The starting design was a 63-residue minibinder set against a peptidyl-prolyl cis-trans isomerase.

Target: MSQNKNRPLSQNKNRPRLLLTSHGRAAVLSGPCAKVEPMSMEKPEIDFPGEAPDDMVIDDIVVGTGDEAKAGDTVIVHYVGVAHSSGEEFDASYNRQEPLRFRLGIGQVISGWDQGVVGMKVGGRRQLTIPPHLGYGDRGAGGVIKPGETLIFVVDLLGVR

Starting design: EDLEKYYSDDDLQFYRRILWFVRKYGAPKEEAVRAFKEWIRDGRPDYVKLEKDGKTYVLYYKI

In silico complex, binder last:
Amino acid sequence: MSQNKNRPLSQNKNRPRLLLTSHGRAAVLSGPCAKVEPMSMEKPEIDFPGEAPDDMVIDDIVVGTGDEAKAGDTVIVHYVGVAHSSGEEFDASYNRQEPLRFRLGIGQVISGWDQGVVGMKVGGRRQLTIPPHLGYGDRGAGGVIKPGETLIFVVDLLGVR
Amino acid sequence: EDLEKYYSDDDLQFYRRILWFVRKYGAPKEEAVRAFKEWIRDGRPDYVKLEKDGKTYVLYYKI
């Protein structure tokens, strides 16, 4: 239900919603916002493609408006990673409530990240579908990431230093 | 807890990833501490090994 345009008074301006209607959300969001972390980003759900792509696929879910990440920068991200073959989440900084910090472009992370995070802007959310040669290759990792696994990450860029 | 006194921020960042991984497999915190200290003593190799139910798991330092 869209906002009511005929609410001059408490509309607005304020903020909440309120209003709305049987959706009496003006009082507050008694549930939805109570658990949101100060970092503003919620852990995403990942939609799995049917077939693993041959090349890395980059999909900007949200284009950020802040500083741009460039090779050589130290970046701060949240991320979720799942294995394409099983749909199993193998890692997520959200679960630890601790962003990951690394220097971009120097091999501190897998090649798919070094290539795929460059050009993000702070506030952005980007999905990276990473073929094995840009990930962990034929070795795999941790039992969940099998040899030859395609990786799906959603990366939130929180800061550039 | 004295880990932060002896280890860099990068080391502690990795320790917390190890801890999460160990908890995912239902092992106690002590296994994460053991694996982290072994990783330090081995010269910070590219990965740690974790054992559960006869299966070896590898957690790479690089994401």

Structures and outcomes alike were computed, not measured in an assay. Residues below belong to the binder unless marked as the target's.

Along the binder's first helix, D10, R16 and R17 formed salt bridges with target R101, E98 and D91, respectively, while Q13 and W20 added packing. Y60, on the second strand, lay against the target, followed by K62 and I63 in the terminal loop.

## Variant 1: Y25Q, Y57F, I63V

I63 nestled among target Y79, L100, W113 and F153, Y57 grazed target G142, and Y25 had no steady partner. In silico, this variant's affinity declined relative to the start. It could not be placed reliably, but the shorter valine may have underfilled that hydrophobic pocket.

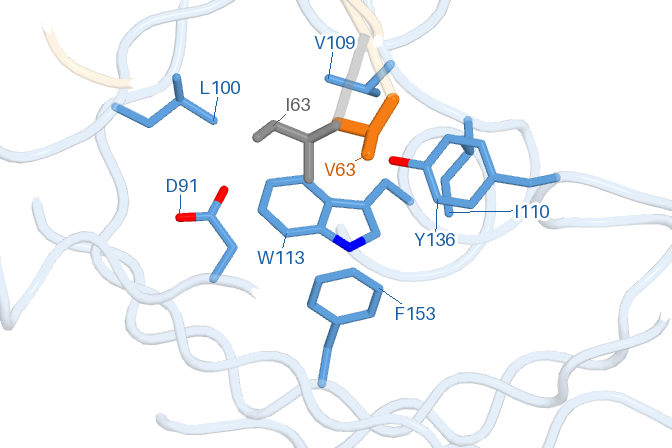
I63V near target L100, W113 and F153, with the old side chain gray, the new one orange and target residues blue. These views use one predicted model apiece and draw its polar contacts as dashes; only those that persist from model to model count as bonds in the text.

## Variant 2: R17Y, W20L

R17 paired with target D91 beside target R96, and W20 rested on target N95 and R96. The replacements were expected to weaken the complex. No dependable pose emerged, leaving the lost charge and lost indole ring as possible causes.

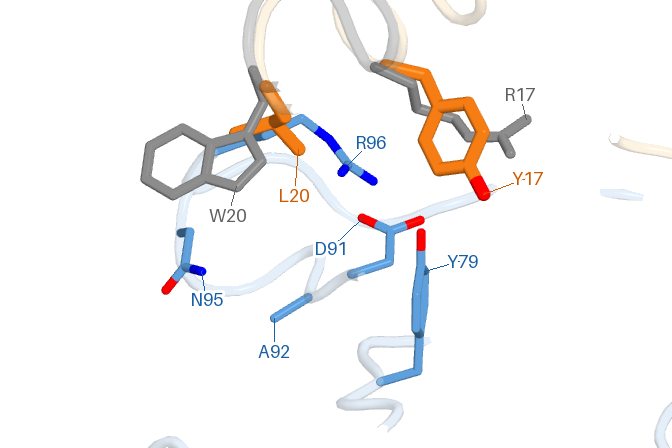
R17Y and W20L beside target D91, N95 and R96.

## Variant 3: Y60F, K62I

Y60 touched target Y136, R139 and A141, hydrogen-bonding to the arginine. K62 lay on target Q108 and V109 and hydrogen-bonded to target G107 and Y136. This variant was predicted to bind far better and became the current lead.

In a shifted pose, F60 sat among target F90, D91, Y136, A141, V144 and I145. I62 lost the bond to target G107, while D9 gained one to target R101 and Y47 reached target A141 and G142. Shedding the hydroxyl plausibly let the ring settle into a largely nonpolar patch, though neither replacement was tested alone.

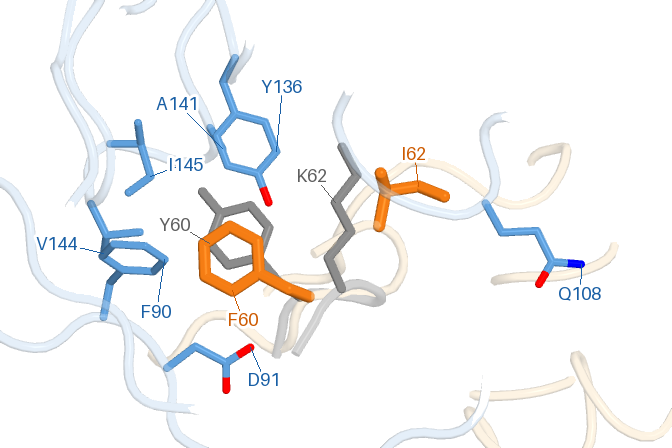
Y60F and K62I with target F90, Q108, Y136 and I145.

## Variant 4: D9E, K24Y

In the first helix, the backbone of D9 hydrogen-bonded to target R101, while K24 had no lasting contact. Given these replacements, the model expected binding far below that of the current lead. The placement was uncertain, and the old contacts offered no clear explanation.

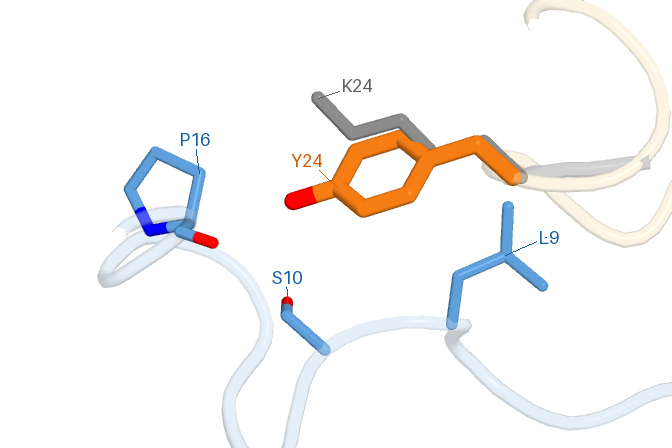
K24Y near target L9, S10 and P16.

## Variant 5: W20R, F60L

W20 covered target N95 and R96, and F60 occupied the patch around target F90. What the pair produced was much weaker predicted binding. No reliable pose resulted; removing both aromatic rings may have cost too much packing surface.

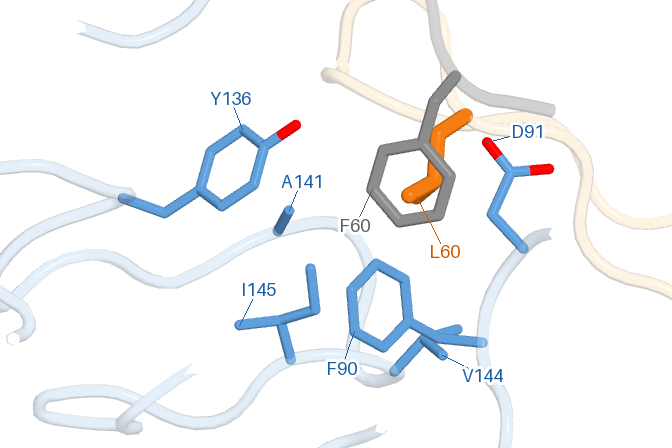
F60L among target F90, Y136 and I145.

## Variant 6: R17G, R23F, F60R

R17 leaned on target R96, R23 had no steady partner, and F60 lay in the nonpolar patch. In silico, affinity declined sharply. The geometry was unresolved, but glycine could have loosened the helix, and arginine would probably be costly to bury.

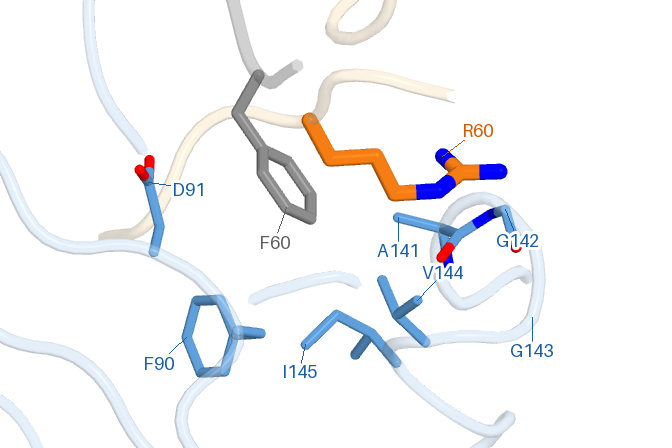
F60R beside target F90, D91 and V144.

## Variant 7: K24F, G26L

Neither K24 nor G26, in the loop after the first helix, held a steady target contact. The replacements were expected to weaken the complex greatly. The binder found no convincing position, perhaps because the loop needed glycine's backbone freedom.

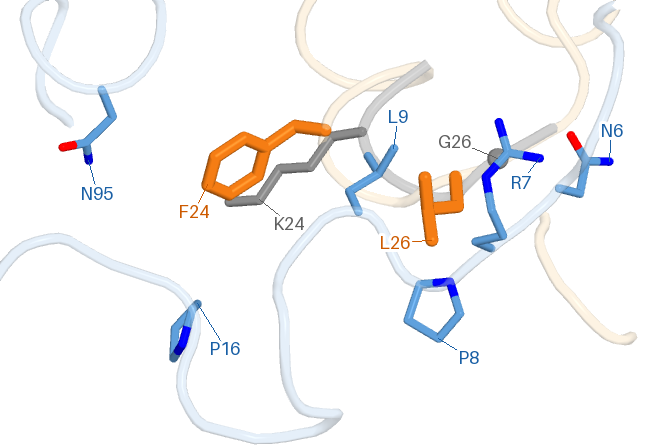
K24F and G26L near target P8, L9 and N95.

## Variant 8: R17Q, W20E

Both original residues rested against target R96. This variant was predicted to bind far worse. Its pose was indeterminate, but any attraction between glutamate and the target arginine apparently failed to make up for the original packing.

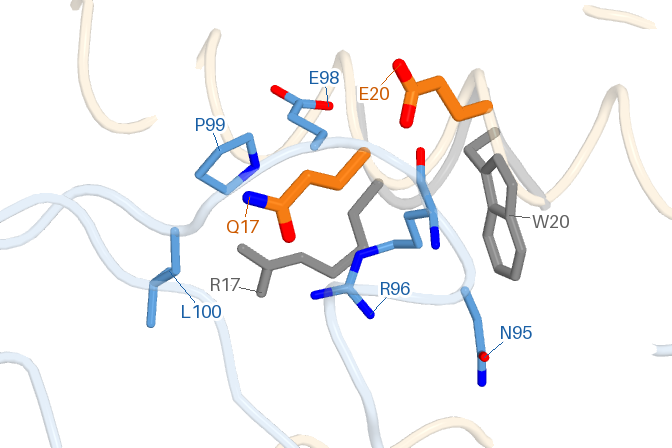
R17Q and W20E with target N95, R96 and E98.

## Variant 9: Q13E, R17E, G26L

Q13 touched target R101 and hydrogen-bonded to its backbone, R17 met target R96, and G26 had no regular partner. Given these replacements, the model expected greatly diminished binding. New contacts could not be assigned. Repulsion from target D91 and E98, or a strained loop, might have contributed.

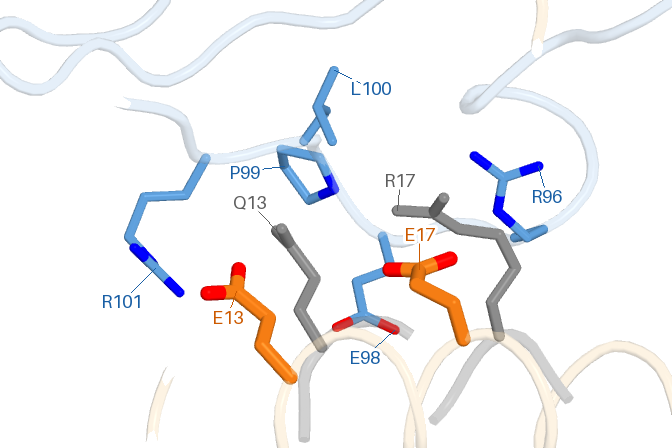
Q13E and R17E near target R96, E98 and R101.

## Variant 10: A35L, K49A, I62K

A35, in the second helix, had no steady contact; K49, on the first strand, touched target G142; and I62 lay on target Q108 and V109. What these replacements produced was tighter predicted binding, and all three were carried into the current lead.

The pose shifted. Neither L35 nor A49 engaged the target consistently, and the restored K62 kept the isoleucine's partners, so the contacts did not explain the gain.

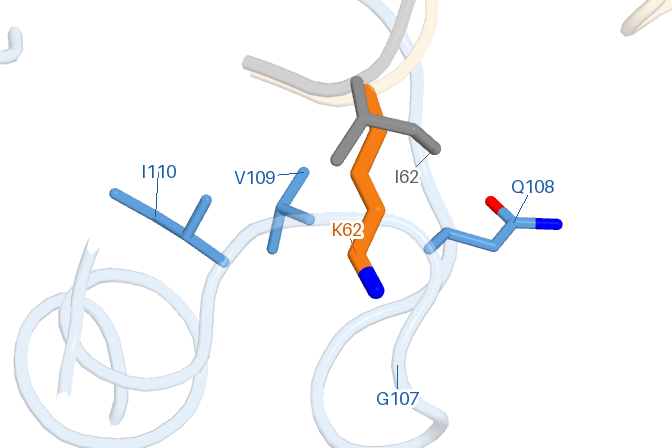
I62K beside target Q108 and V109.

## Variant 11: D10F, W20F, F60I

D10 paired with target R101 and hydrogen-bonded to target Q108. W20 covered target N95 and R96, now also bonding to the asparagine's backbone, and F60 filled its patch. In silico, affinity was on par with the current lead, which was retained.

The binder shifted, with F10 against target F102 and Q108, F20 on target R96, and I60 touching only target F90. The new packing at position 10, and a salt bridge from D9 to target R101, may have offset the losses.

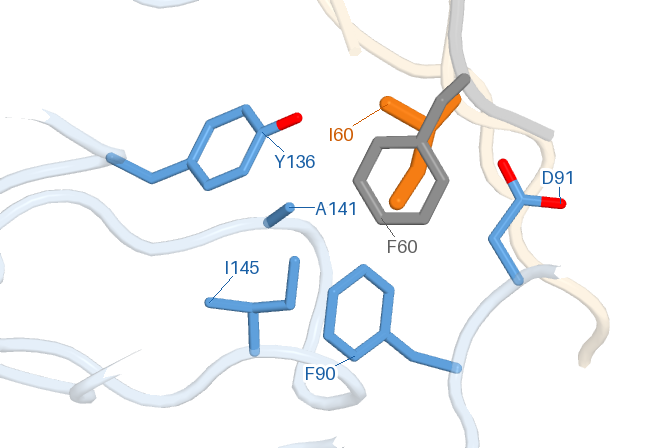
F60I with target F90, Y136 and I145.

## Variant 12: W20R, A27L

W20 lay over target N95 and R96, whereas loop residue A27 lacked a steady partner. This pair was expected to weaken the complex severely. No trustworthy pose emerged. As in variant 5, a positive charge in place of the ring may have repelled target R96.

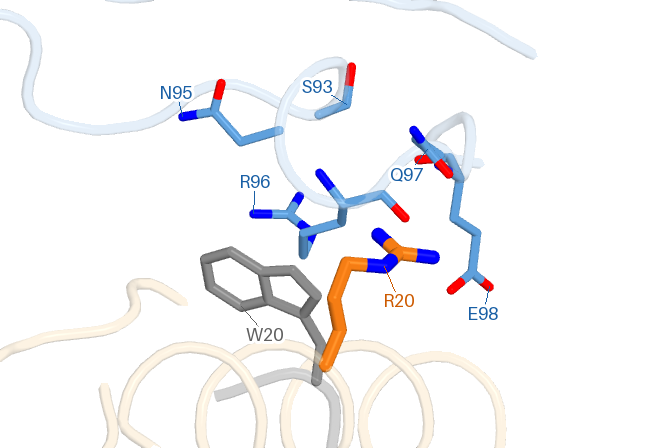
W20R near target N95, R96 and E98.

## Variant 13: F14Q, F60I

F14, in the first helix, made no lasting target contact, while F60 sat by target F90 and Y136. The variant was predicted to bind far worse and could not be positioned with confidence. Since variant 11 had tolerated F60I, either F14Q may have disturbed the fold or isoleucine may have needed its earlier companions.

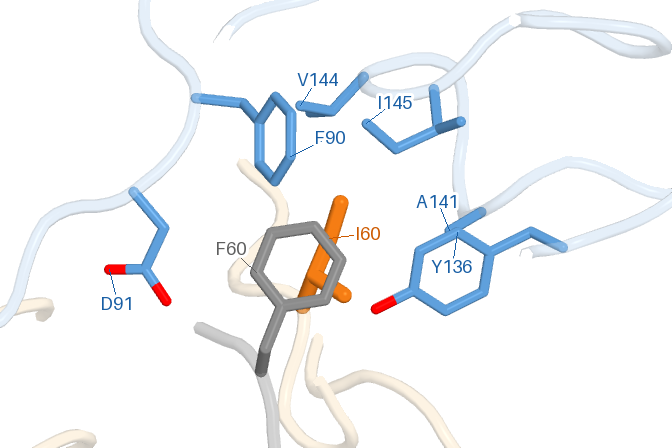
F60I among target F90, Y136 and V144.

## Variant 14: F21M, V58T

F21, in the first helix, had no steady target partner; V58, on the second strand, touched target G142 and V144. Given these replacements, the model expected much poorer binding. M21 gained no contact, and T58 kept only target V144. A hydroxyl may have suited that nonpolar spot poorly, or methionine may have altered the binder's internal packing.

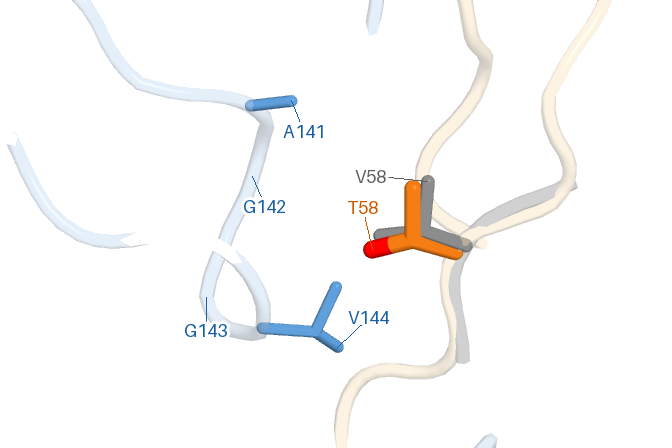
V58T beside target G142 and V144.

## Variant 15: R16Y, R17P, K62Y

R16 formed a salt bridge with target E98, R17 touched target R96, and K62 lay along target Q108 and V109. What the trio produced was far weaker computed binding. The pose was uncertain, but proline probably disrupted the helix, and tyrosine could not have kept the salt bridge.

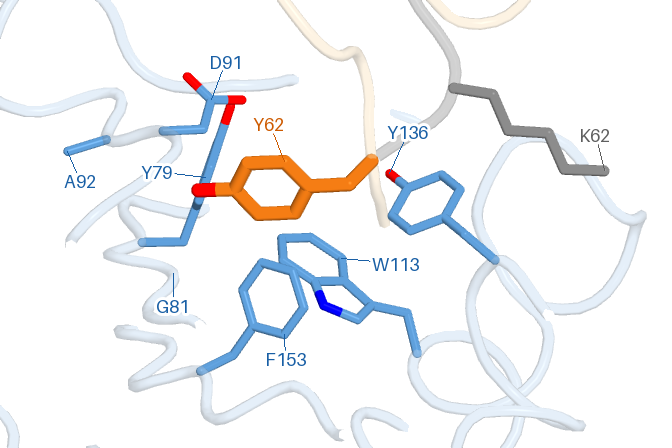
K62Y near target Y79, W113 and Y136.

## Variant 16: D9E, D10F

Both aspartates engaged target R101, and D10 also bonded to target Q108. In silico, affinity roughly matched the current lead, which stayed in place. As the pose shifted, E9 lost its contact and K62 left target Q108, while F10 met target F102 and Q108 and Q13 regained target L100. As in variant 11, packing seemed able to stand in for polar bonds.

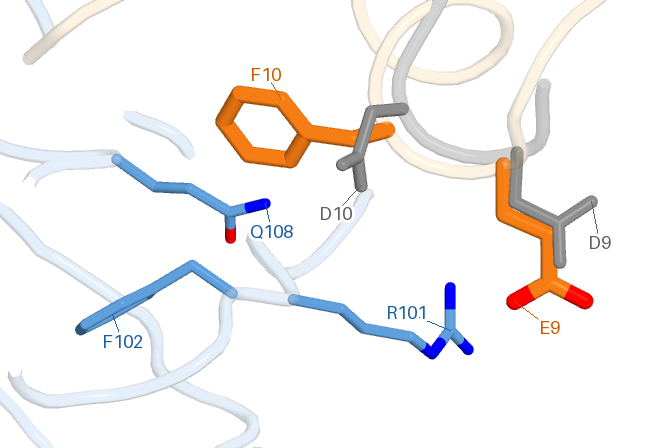
D9E and D10F with target R101, F102 and Q108.

## The final design and the target's preferences

Variant 10 ranked best overall, with far better predicted binding than the start. Its net replacements were A35L, K49A and Y60F.

Final design: EDLEKYYSDDDLQFYRRILWFVRKYGAPKEEAVRLFKEWIRDGRPDYVALEKDGKTYVLFYKI

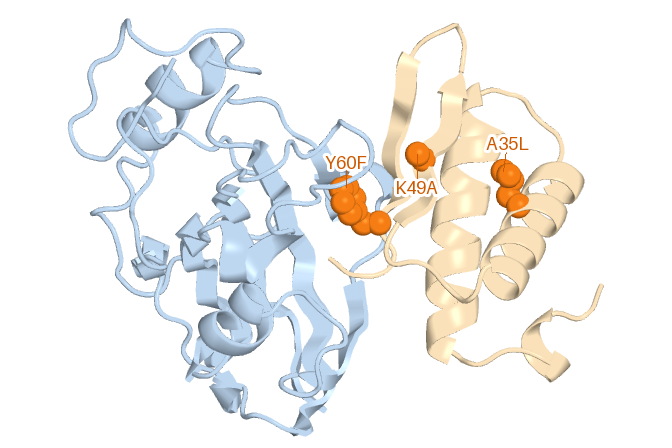
The final complex, with the target pale blue, the binder pale orange and side chains differing from the start as orange spheres.

The predictions favored two hydrophobic anchors: isoleucine at 63, in the pocket lined by target W113 and F153, and phenylalanine at 60, against target F90 and Y136. Y47, V58 and K62 packed alongside. On the first helix, they favored an aromatic residue at 20 over target R96, arginines at 16 and 17, and glutamine at 13 for the backbone of target R101. Position 10 accepted either aspartate or phenylalanine.

Because replacements always came in groups, individual preferences remained inferences. The predictions argued against charge at 20 or 60, acids at 13 and 17, helix breakers at 17, a polar residue at 58 and a smaller one at 63. They also favored preserving F14, F21, K24 and G26, which may have supported the binder's shape without steadily touching the target.